# Fitting a helical minibinder to a Sphingopyxis SH3b domain

Short side chains give a binder little to hold, and this site on an SH3b domain-containing protein from Sphingopyxis had many of them. Its strands and loops were rich in alanine, glycine and proline, interspersed with larger hydrophobic residues and arginines. A binder had to cover nonpolar surface while accommodating positive charge.

Target sequence: MLSMTTALALAMQTAAVPAPPACPAGLAAGSARIWVYSAPSAGARKTAKLRPGSPLFICNANAGWLYVLYRDRRHSCPGTAAGLDLRYTSTCASGWLPRHRVAIVSR

The starting binder, 74 residues long, met the site mainly through its second and third helices: QNSLLSKYVREQYDYYRKKIEEVVKGNPDAKEAFEEFMEFIEELMKNGGKVSDKTIISILKLGVEIFKEWVKSN

Here is the predicted structure of the unmutated complex.
């Protein structure tokens, strides 16, 4: 090994993570509007209703449920199809949707 | 992306926008959702270097299927 600096540079090159963490973008999907739930359970309280085609950002998962963040009249939620930067999650409306009601936008 | 690819994406955008617009015609709720969806696509196209042309076209195609399914069921 030549030096600590050389080894560090090589490790950084091979382990580099390109962008800050972000929630991937998706679209609400299905044959009807979809309820947003307060918890990842069909028995949970329904807090909002989304239209198919509505953009959303997938920030967590629990079994067959996705935790989604989205824009509404009260929430700017400044995500794009590249995702939502985690620093702005508090600007979004949020809740849980069944996984099959979300179409993930892949890169 | 060269100018040929940019023109291709614009042509695909125009084609799919028109296609979805016809699908949601006469359904005010779906039309409002369509407008929100198209704003999202416009933002993508402005940031094209961050999202590939293939991804933009894939999202447009996905939109057609989503809106067709919704309108067919309502």
């Amino acid at each position: 090994m030549l030096s600590m600096t050389t080894a560090l540079a090589l490790a950084m090159q091979t382990a580099a993570v390109p962008a800050p963490p972000a929630c991937p973008a998706g679209l609400a999907a299905g044959s009807a509007r979809i309820w947003v739930y307060s918890a990842p359970s069909a028995g949970a309280r329904k807090t909002a209703k989304l239209r198919p085609g509505s953009p959303l950002f997938i920030c967590n998962a629990n079994a067959g449920w996705l935790y989604v963040l989205y824009r509404d009249r009260r929430h700017s939620c400044p995500g794009t199809a590249a995702g939502l930067d985690l620093r702005y999650t508090s600007t979004c409306a949020s809740g849980w949707l069944p996984r099959h009601r979300v179409a993930i936008v892949s890169r | 992306q060269n100018s040929l690819l940019s023109k291709y994406v614009r042509e695909q955008y125009d084609y799919y926008r028109k296609k979805i617009e016809e699908v949601v015609k006469g359904n005010p709720d779906a039309k409002e959702a369509f407008e929100e969806f198209m704003e999202f696509i416009e933002e993508l196209m402005k940031n094209g270097g961050k999202v590939s042309d293939k991804t933009i076209i894939s999202i447009l195609k996905l939109g057609v299927e989503i809106f067709k399914e919704w309108v067919k069921s309502n």

All structures and outcomes here were computed from models of the interface, not measured.

## D29T

In the binder's helix 2, D29 formed salt bridges with target R33 and R51 and hydrogen-bonded to the R51 backbone. Swapped for threonine, it gave a mutant that underperformed the start badly in silico. No reliable pose emerged, probably because a neutral side chain could not pair with the arginines.

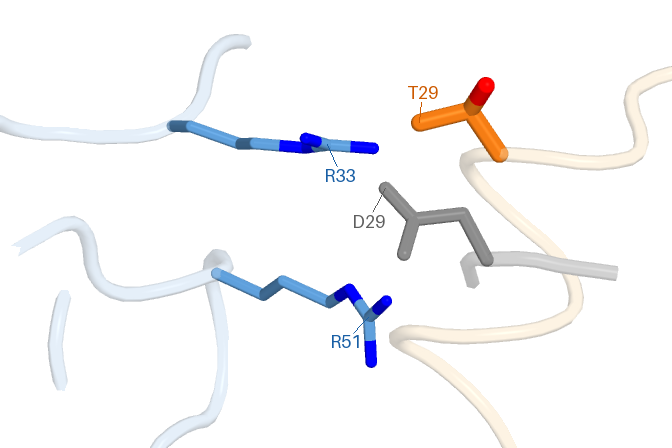
D29T beside target R33 and R51, with the old side chain gray, the new one orange and target residues blue. Here and below, any dashes link polar atoms that lie close in one sampled model; the text counts only contacts that most of the models share.

## A33M and T55L

Binder A33 rested against target R51, while T55, in helix 3, grazed target V105 and S106. This mutant also underperformed severely, and its placement was uncertain. Methionine may have crowded R51, though either swap could have been responsible.

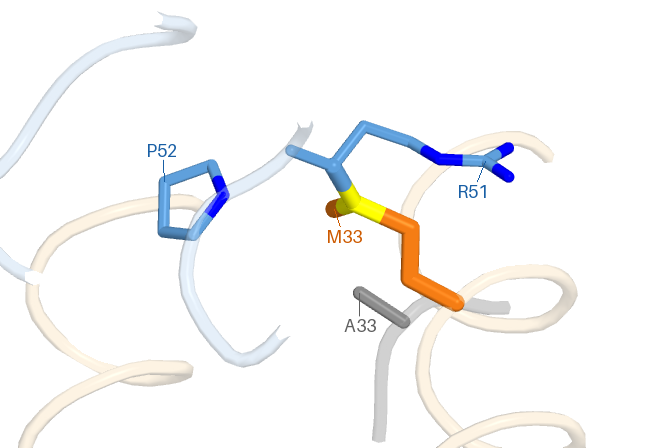
A33M near target R51 and P52.

## W70L

The ring of binder W70, in helix 3, lay against target R51 and P52. Leucine underperformed by a wide margin and left no convincing binding mode. Arginine and proline both stack well on flat aromatic faces, which leucine lacks.

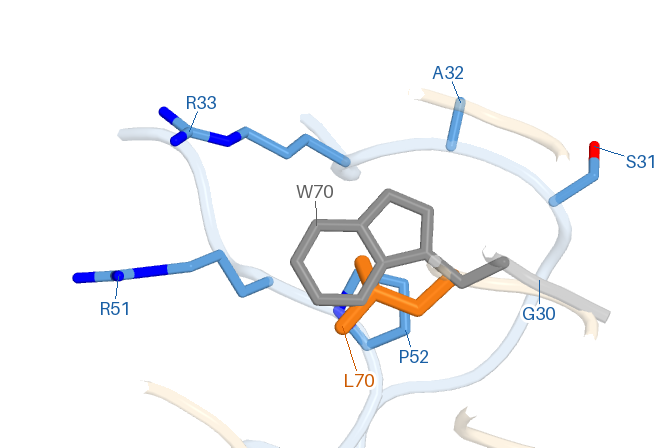
W70L overlaid on the earlier pose, near target R51 and P52.

## F40L and I59K

Binder F40 covered target P55, F57, T80 and A81, and binder I59 touched target V105. Together the swaps underperformed heavily, with no dependable pose. Losing a ring and bringing charge to a nonpolar patch were both plausible costs.

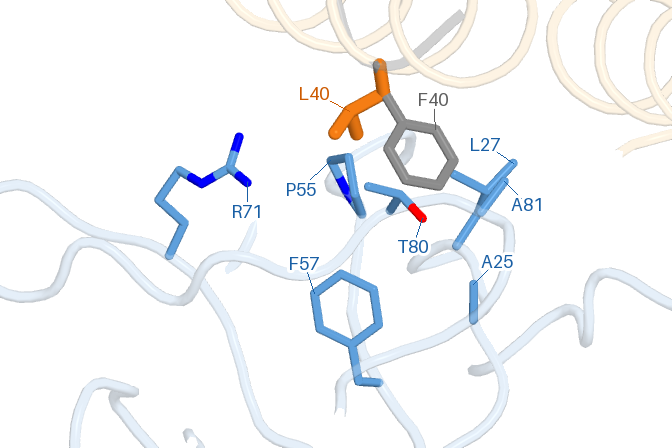
F40L overlaid on the earlier pose, with target P55, F57, T80 and A81.

## F37L, F40L and E69D

Binder F37 contacted target L27, F40 sat on the patch around P55, and E69 leaned on target S31. Again the mutant underperformed greatly and could not be placed with confidence. All three side chains became smaller, perhaps leaving too little to reach the surface.

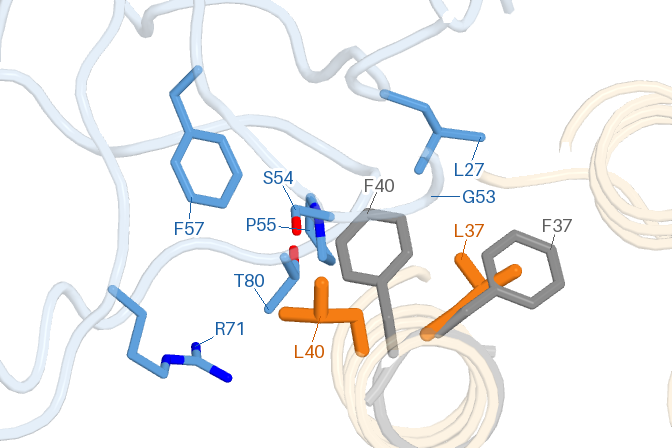
F37L and F40L overlaid on the earlier pose, with target L27, P55 and F57.

## I59F and W70Y

Binder I59 reached only target V105, and W70 lay over R51 and P52. This pair outperformed the start in silico and became the current lead. F59 spread across target A25, L27, A81 and V105, while Y70 kept P52 and met S31 and A32. The broader nonpolar coverage at 59 was a likely benefit, but the swaps were not separated.

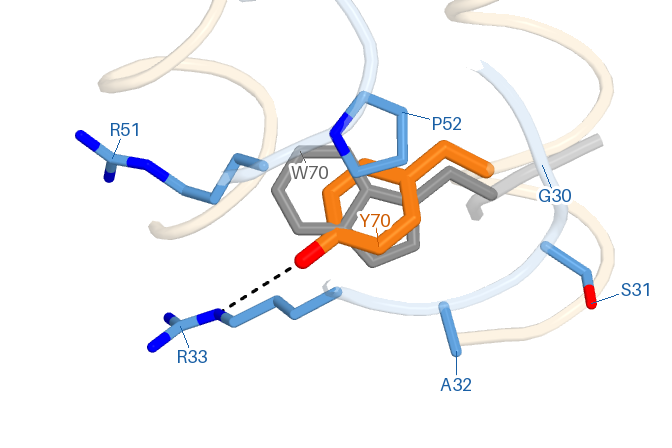
W70Y among target S31, A32, R51 and P52.

## F37S

Binder F37, in helix 2, rested on target L27. With serine there, the mutant underperformed the current lead dramatically. S37 hydrogen-bonded to the backbone of target G53, apparently a poor exchange for covering the leucine.

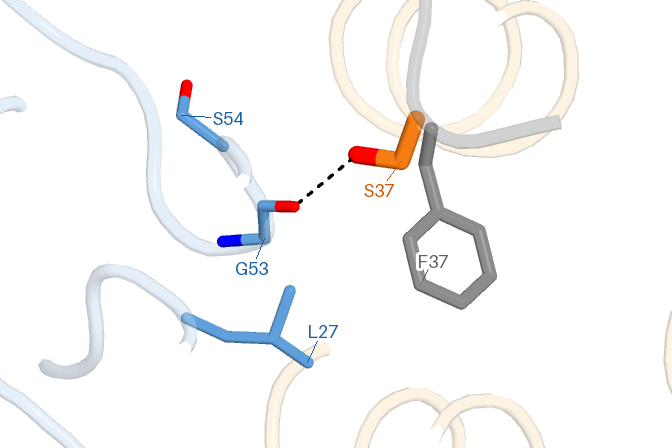
F37S with target L27, G53 and S54.

## E36A

In the current lead, binder E36 formed a salt bridge with target R51. Alanine underperformed sharply, and the complex had no trustworthy arrangement. Negative charge near R51 seemed to matter even with D29 and E32 still present.

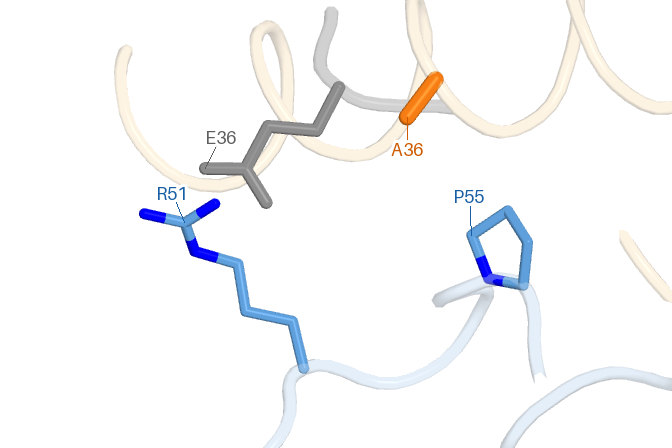
E36A near target R51 and P55.

## F59L and F67L

Binder F59 spanned target A25, L27, A81 and V105, and F67 lay on target G53. The double leucine mutant underperformed by a long way. L59 kept only L27 and V105, and L67 merely brushed P52 and G53. Binder V51 gained a contact with target A82, but that apparently could not offset the thinner packing.

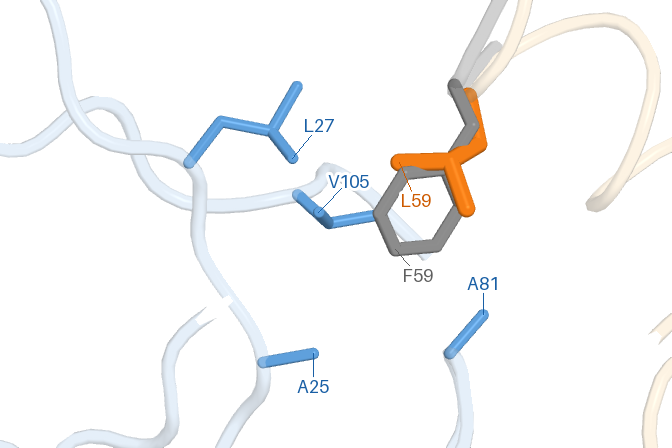
F59L with target A25, L27, A81 and V105.

## F40L and E69L

Here binder F40 touched target P55, F57 and T80, and E69 touched G30 and S31. The swaps underperformed severely, yielding no credible pose. Every mutant carrying F40L had fared this way, which cast suspicion on it, although it was never tested alone.

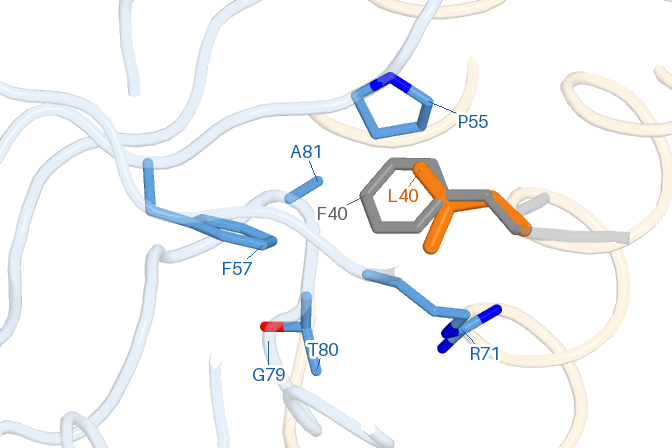
F40L near target P55, F57 and T80.

## E43N

Binder E43, in helix 2, made a salt bridge with target R71. Asparagine performed about level with the current lead and was not kept. N43 found no lasting partner on the target, suggesting that this bridge contributed little.

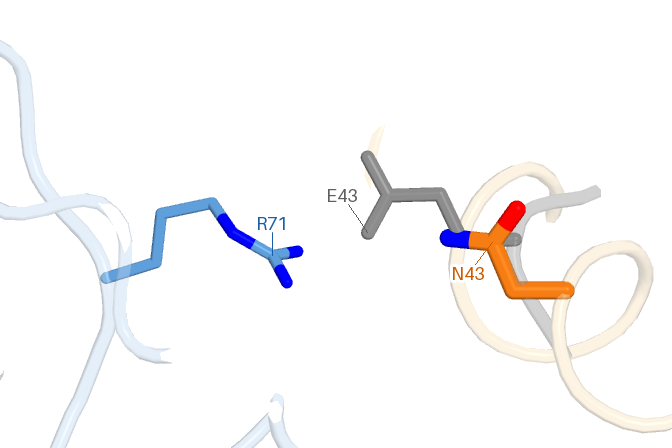
E43N beside target R71.

## L44H

Binder L44, also in helix 2, sat against target T80 and A81. The histidine mutant outperformed in silico and took over as the current lead. H44 touched the same residues, while binder V51 picked up target A82 and F59 picked up G26. The local contacts did not explain the gain, which may have come from a small adjustment in seating.

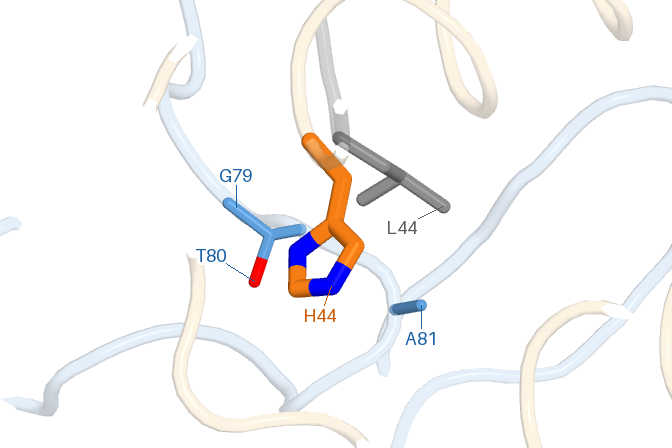
L44H with target G79, T80 and A81.

## Y70E

Binder Y70 now lay against target A32, R51 and P52 and hydrogen-bonded to R33. Glutamate underperformed drastically. It retained only P52, and binder E36 lost its bridge to R51 while E69 lost target G30. As with leucine, the missing ring was the likely cause, and a charge complementary to the arginines was no substitute.

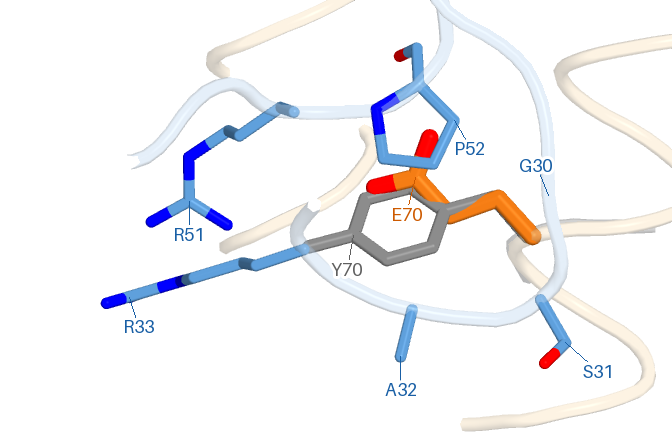
Y70E with target A32, R33, R51 and P52.

## F59V

By this point binder F59 covered target A25, G26, L27, A81 and V105. Valine plainly underperformed the current lead. It reached only V105, and other contacts lapsed: binder V51 with target A81, L62 with V105 and E69 with G30. This lone swap supported the idea that the ring's reach mattered.

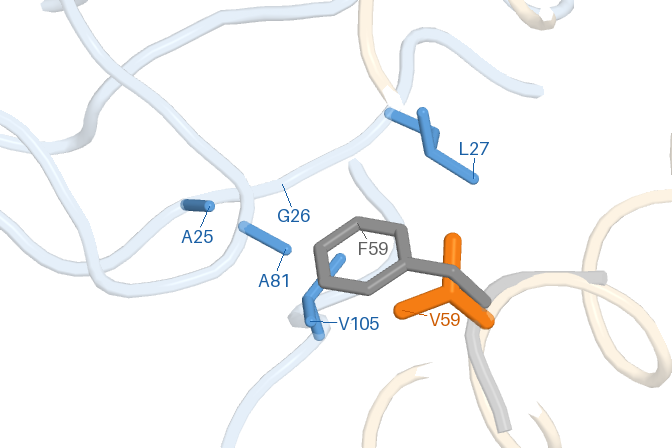
F59V with target A25, G26, L27, A81 and V105.

## D29Q and S58F

Binder D29 paired with target R33 and R51, and S58, in helix 3, touched V105. The mutant underperformed greatly, with its pose unresolved. Loss of the charge at 29 would fit the threonine result, though the added bulk at 58 could have contributed.

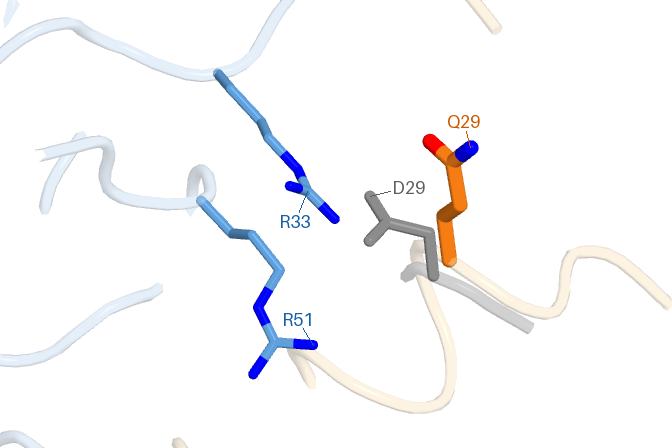
D29Q beside target R33 and R51.

## D29Y, E32W and G63W

Binder D29 bridged to target R33 and R51, E32 bridged to R51, and G63 only just met target L27. These aromatic swaps underperformed badly and gave no reliable complex. They removed two acids and put tryptophan where there may have been little room, so the cause remained ambiguous.

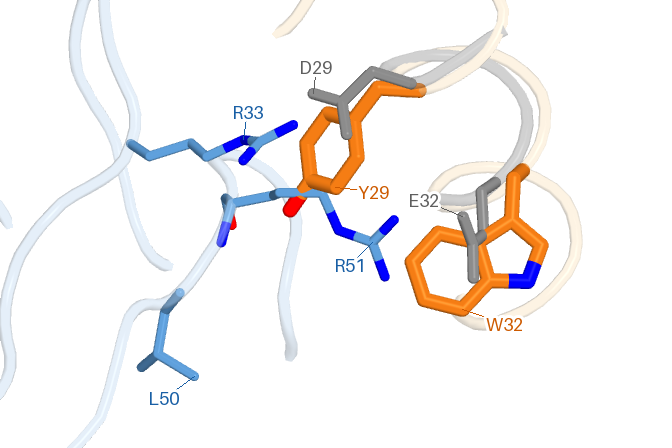
D29Y and E32W overlaid on the earlier pose, near target R33 and R51.

## F59M and F67W

Binder F59 stretched from target A25, G26 and L27 to A81 and V105, while F67 rested on G53. A large underperformance followed. M59 held only A81 and V105, and binder L62 lost V105. W67 stayed on G53 and added a hydrogen bond to the target P52 backbone. Reduced coverage at 59 probably hurt, although tryptophan may also have fitted poorly.

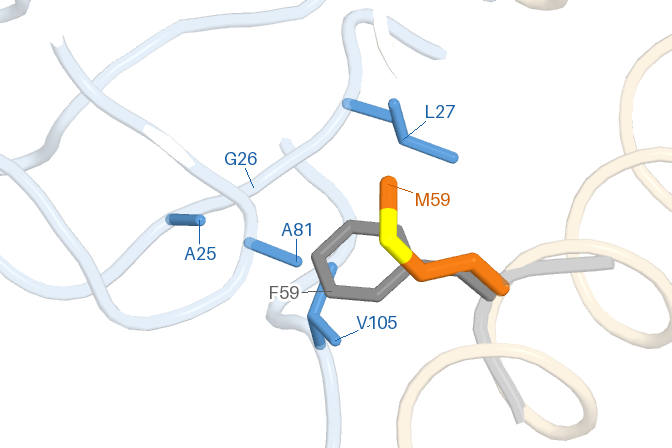
F59M with target A25, G26, L27, A81 and V105.

## H44S, N47E and S58R

Binder H44 touched target T80 and A81, N47 had no consistent partner, and S58 touched V105. In silico this mutant outperformed the current lead and replaced it. S44 stayed against A81 and hydrogen-bonded to its backbone, E47 reached T80, and R58 kept V105, although binder L62 lost that contact. A closer fit to the T80 loop may have helped, but no single swap could be credited.

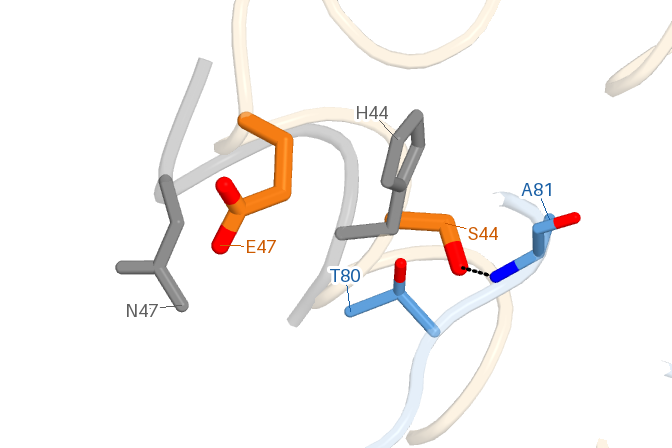
H44S and N47E beside target T80 and A81.

## The resulting design

That last mutant was the best overall. It carried L44S, N47E, S58R, I59F and W70Y, far outperformed the start in silico, and had a confidently predicted interface.

Final sequence: QNSLLSKYVREQYDYYRKKIEEVVKGNPDAKEAFEEFMEFIEESMKEGGKVSDKTIIRFLKLGVEIFKEYVKSN

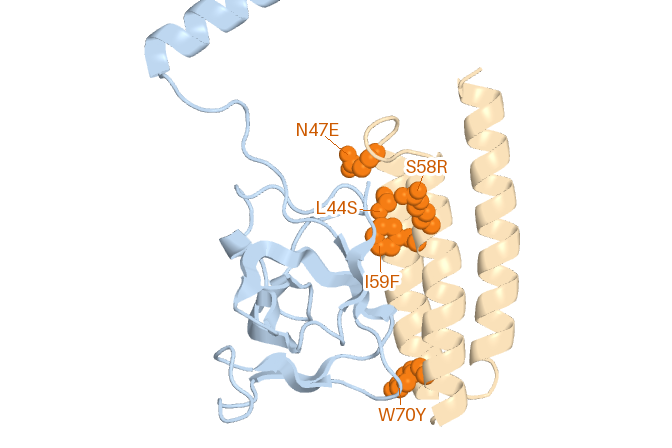
The final complex, with the target pale blue, the binder pale orange and side chains that differ from the start as orange spheres.

## What the predictions favor

The predictions favored aromatic rings over this target's nonpolar surface. Binder F37 covered target L27, F59 spanned the patch from A25 to V105, and tyrosine or tryptophan at 70 lay on P52. Single swaps to smaller, nonaromatic residues underperformed at each position. F40 over target P55 and F57, and F67 over G53, also looked worth keeping, though they were changed only in combinations. Binder L62 and I66 added aliphatic packing on L27 but went untested.

Near target R33 and R51, the models favored acids, above all binder D29. E36 mattered when swapped, although it had no steady contact in the final model, and E32 maintained a bridge to R51. The bridge from binder E43 to target R71 appeared dispensable. Beside target T80 and A81, polar residues suited binder position 44, either histidine or serine accompanied by E47 and R58.

For predicted binding, the changes to avoid were neutralizing the acids near R51, trading an interface ring for a smaller side chain even when it offered a hydrogen bond or charge, and, less certainly, adding bulk at binder A33 or G63.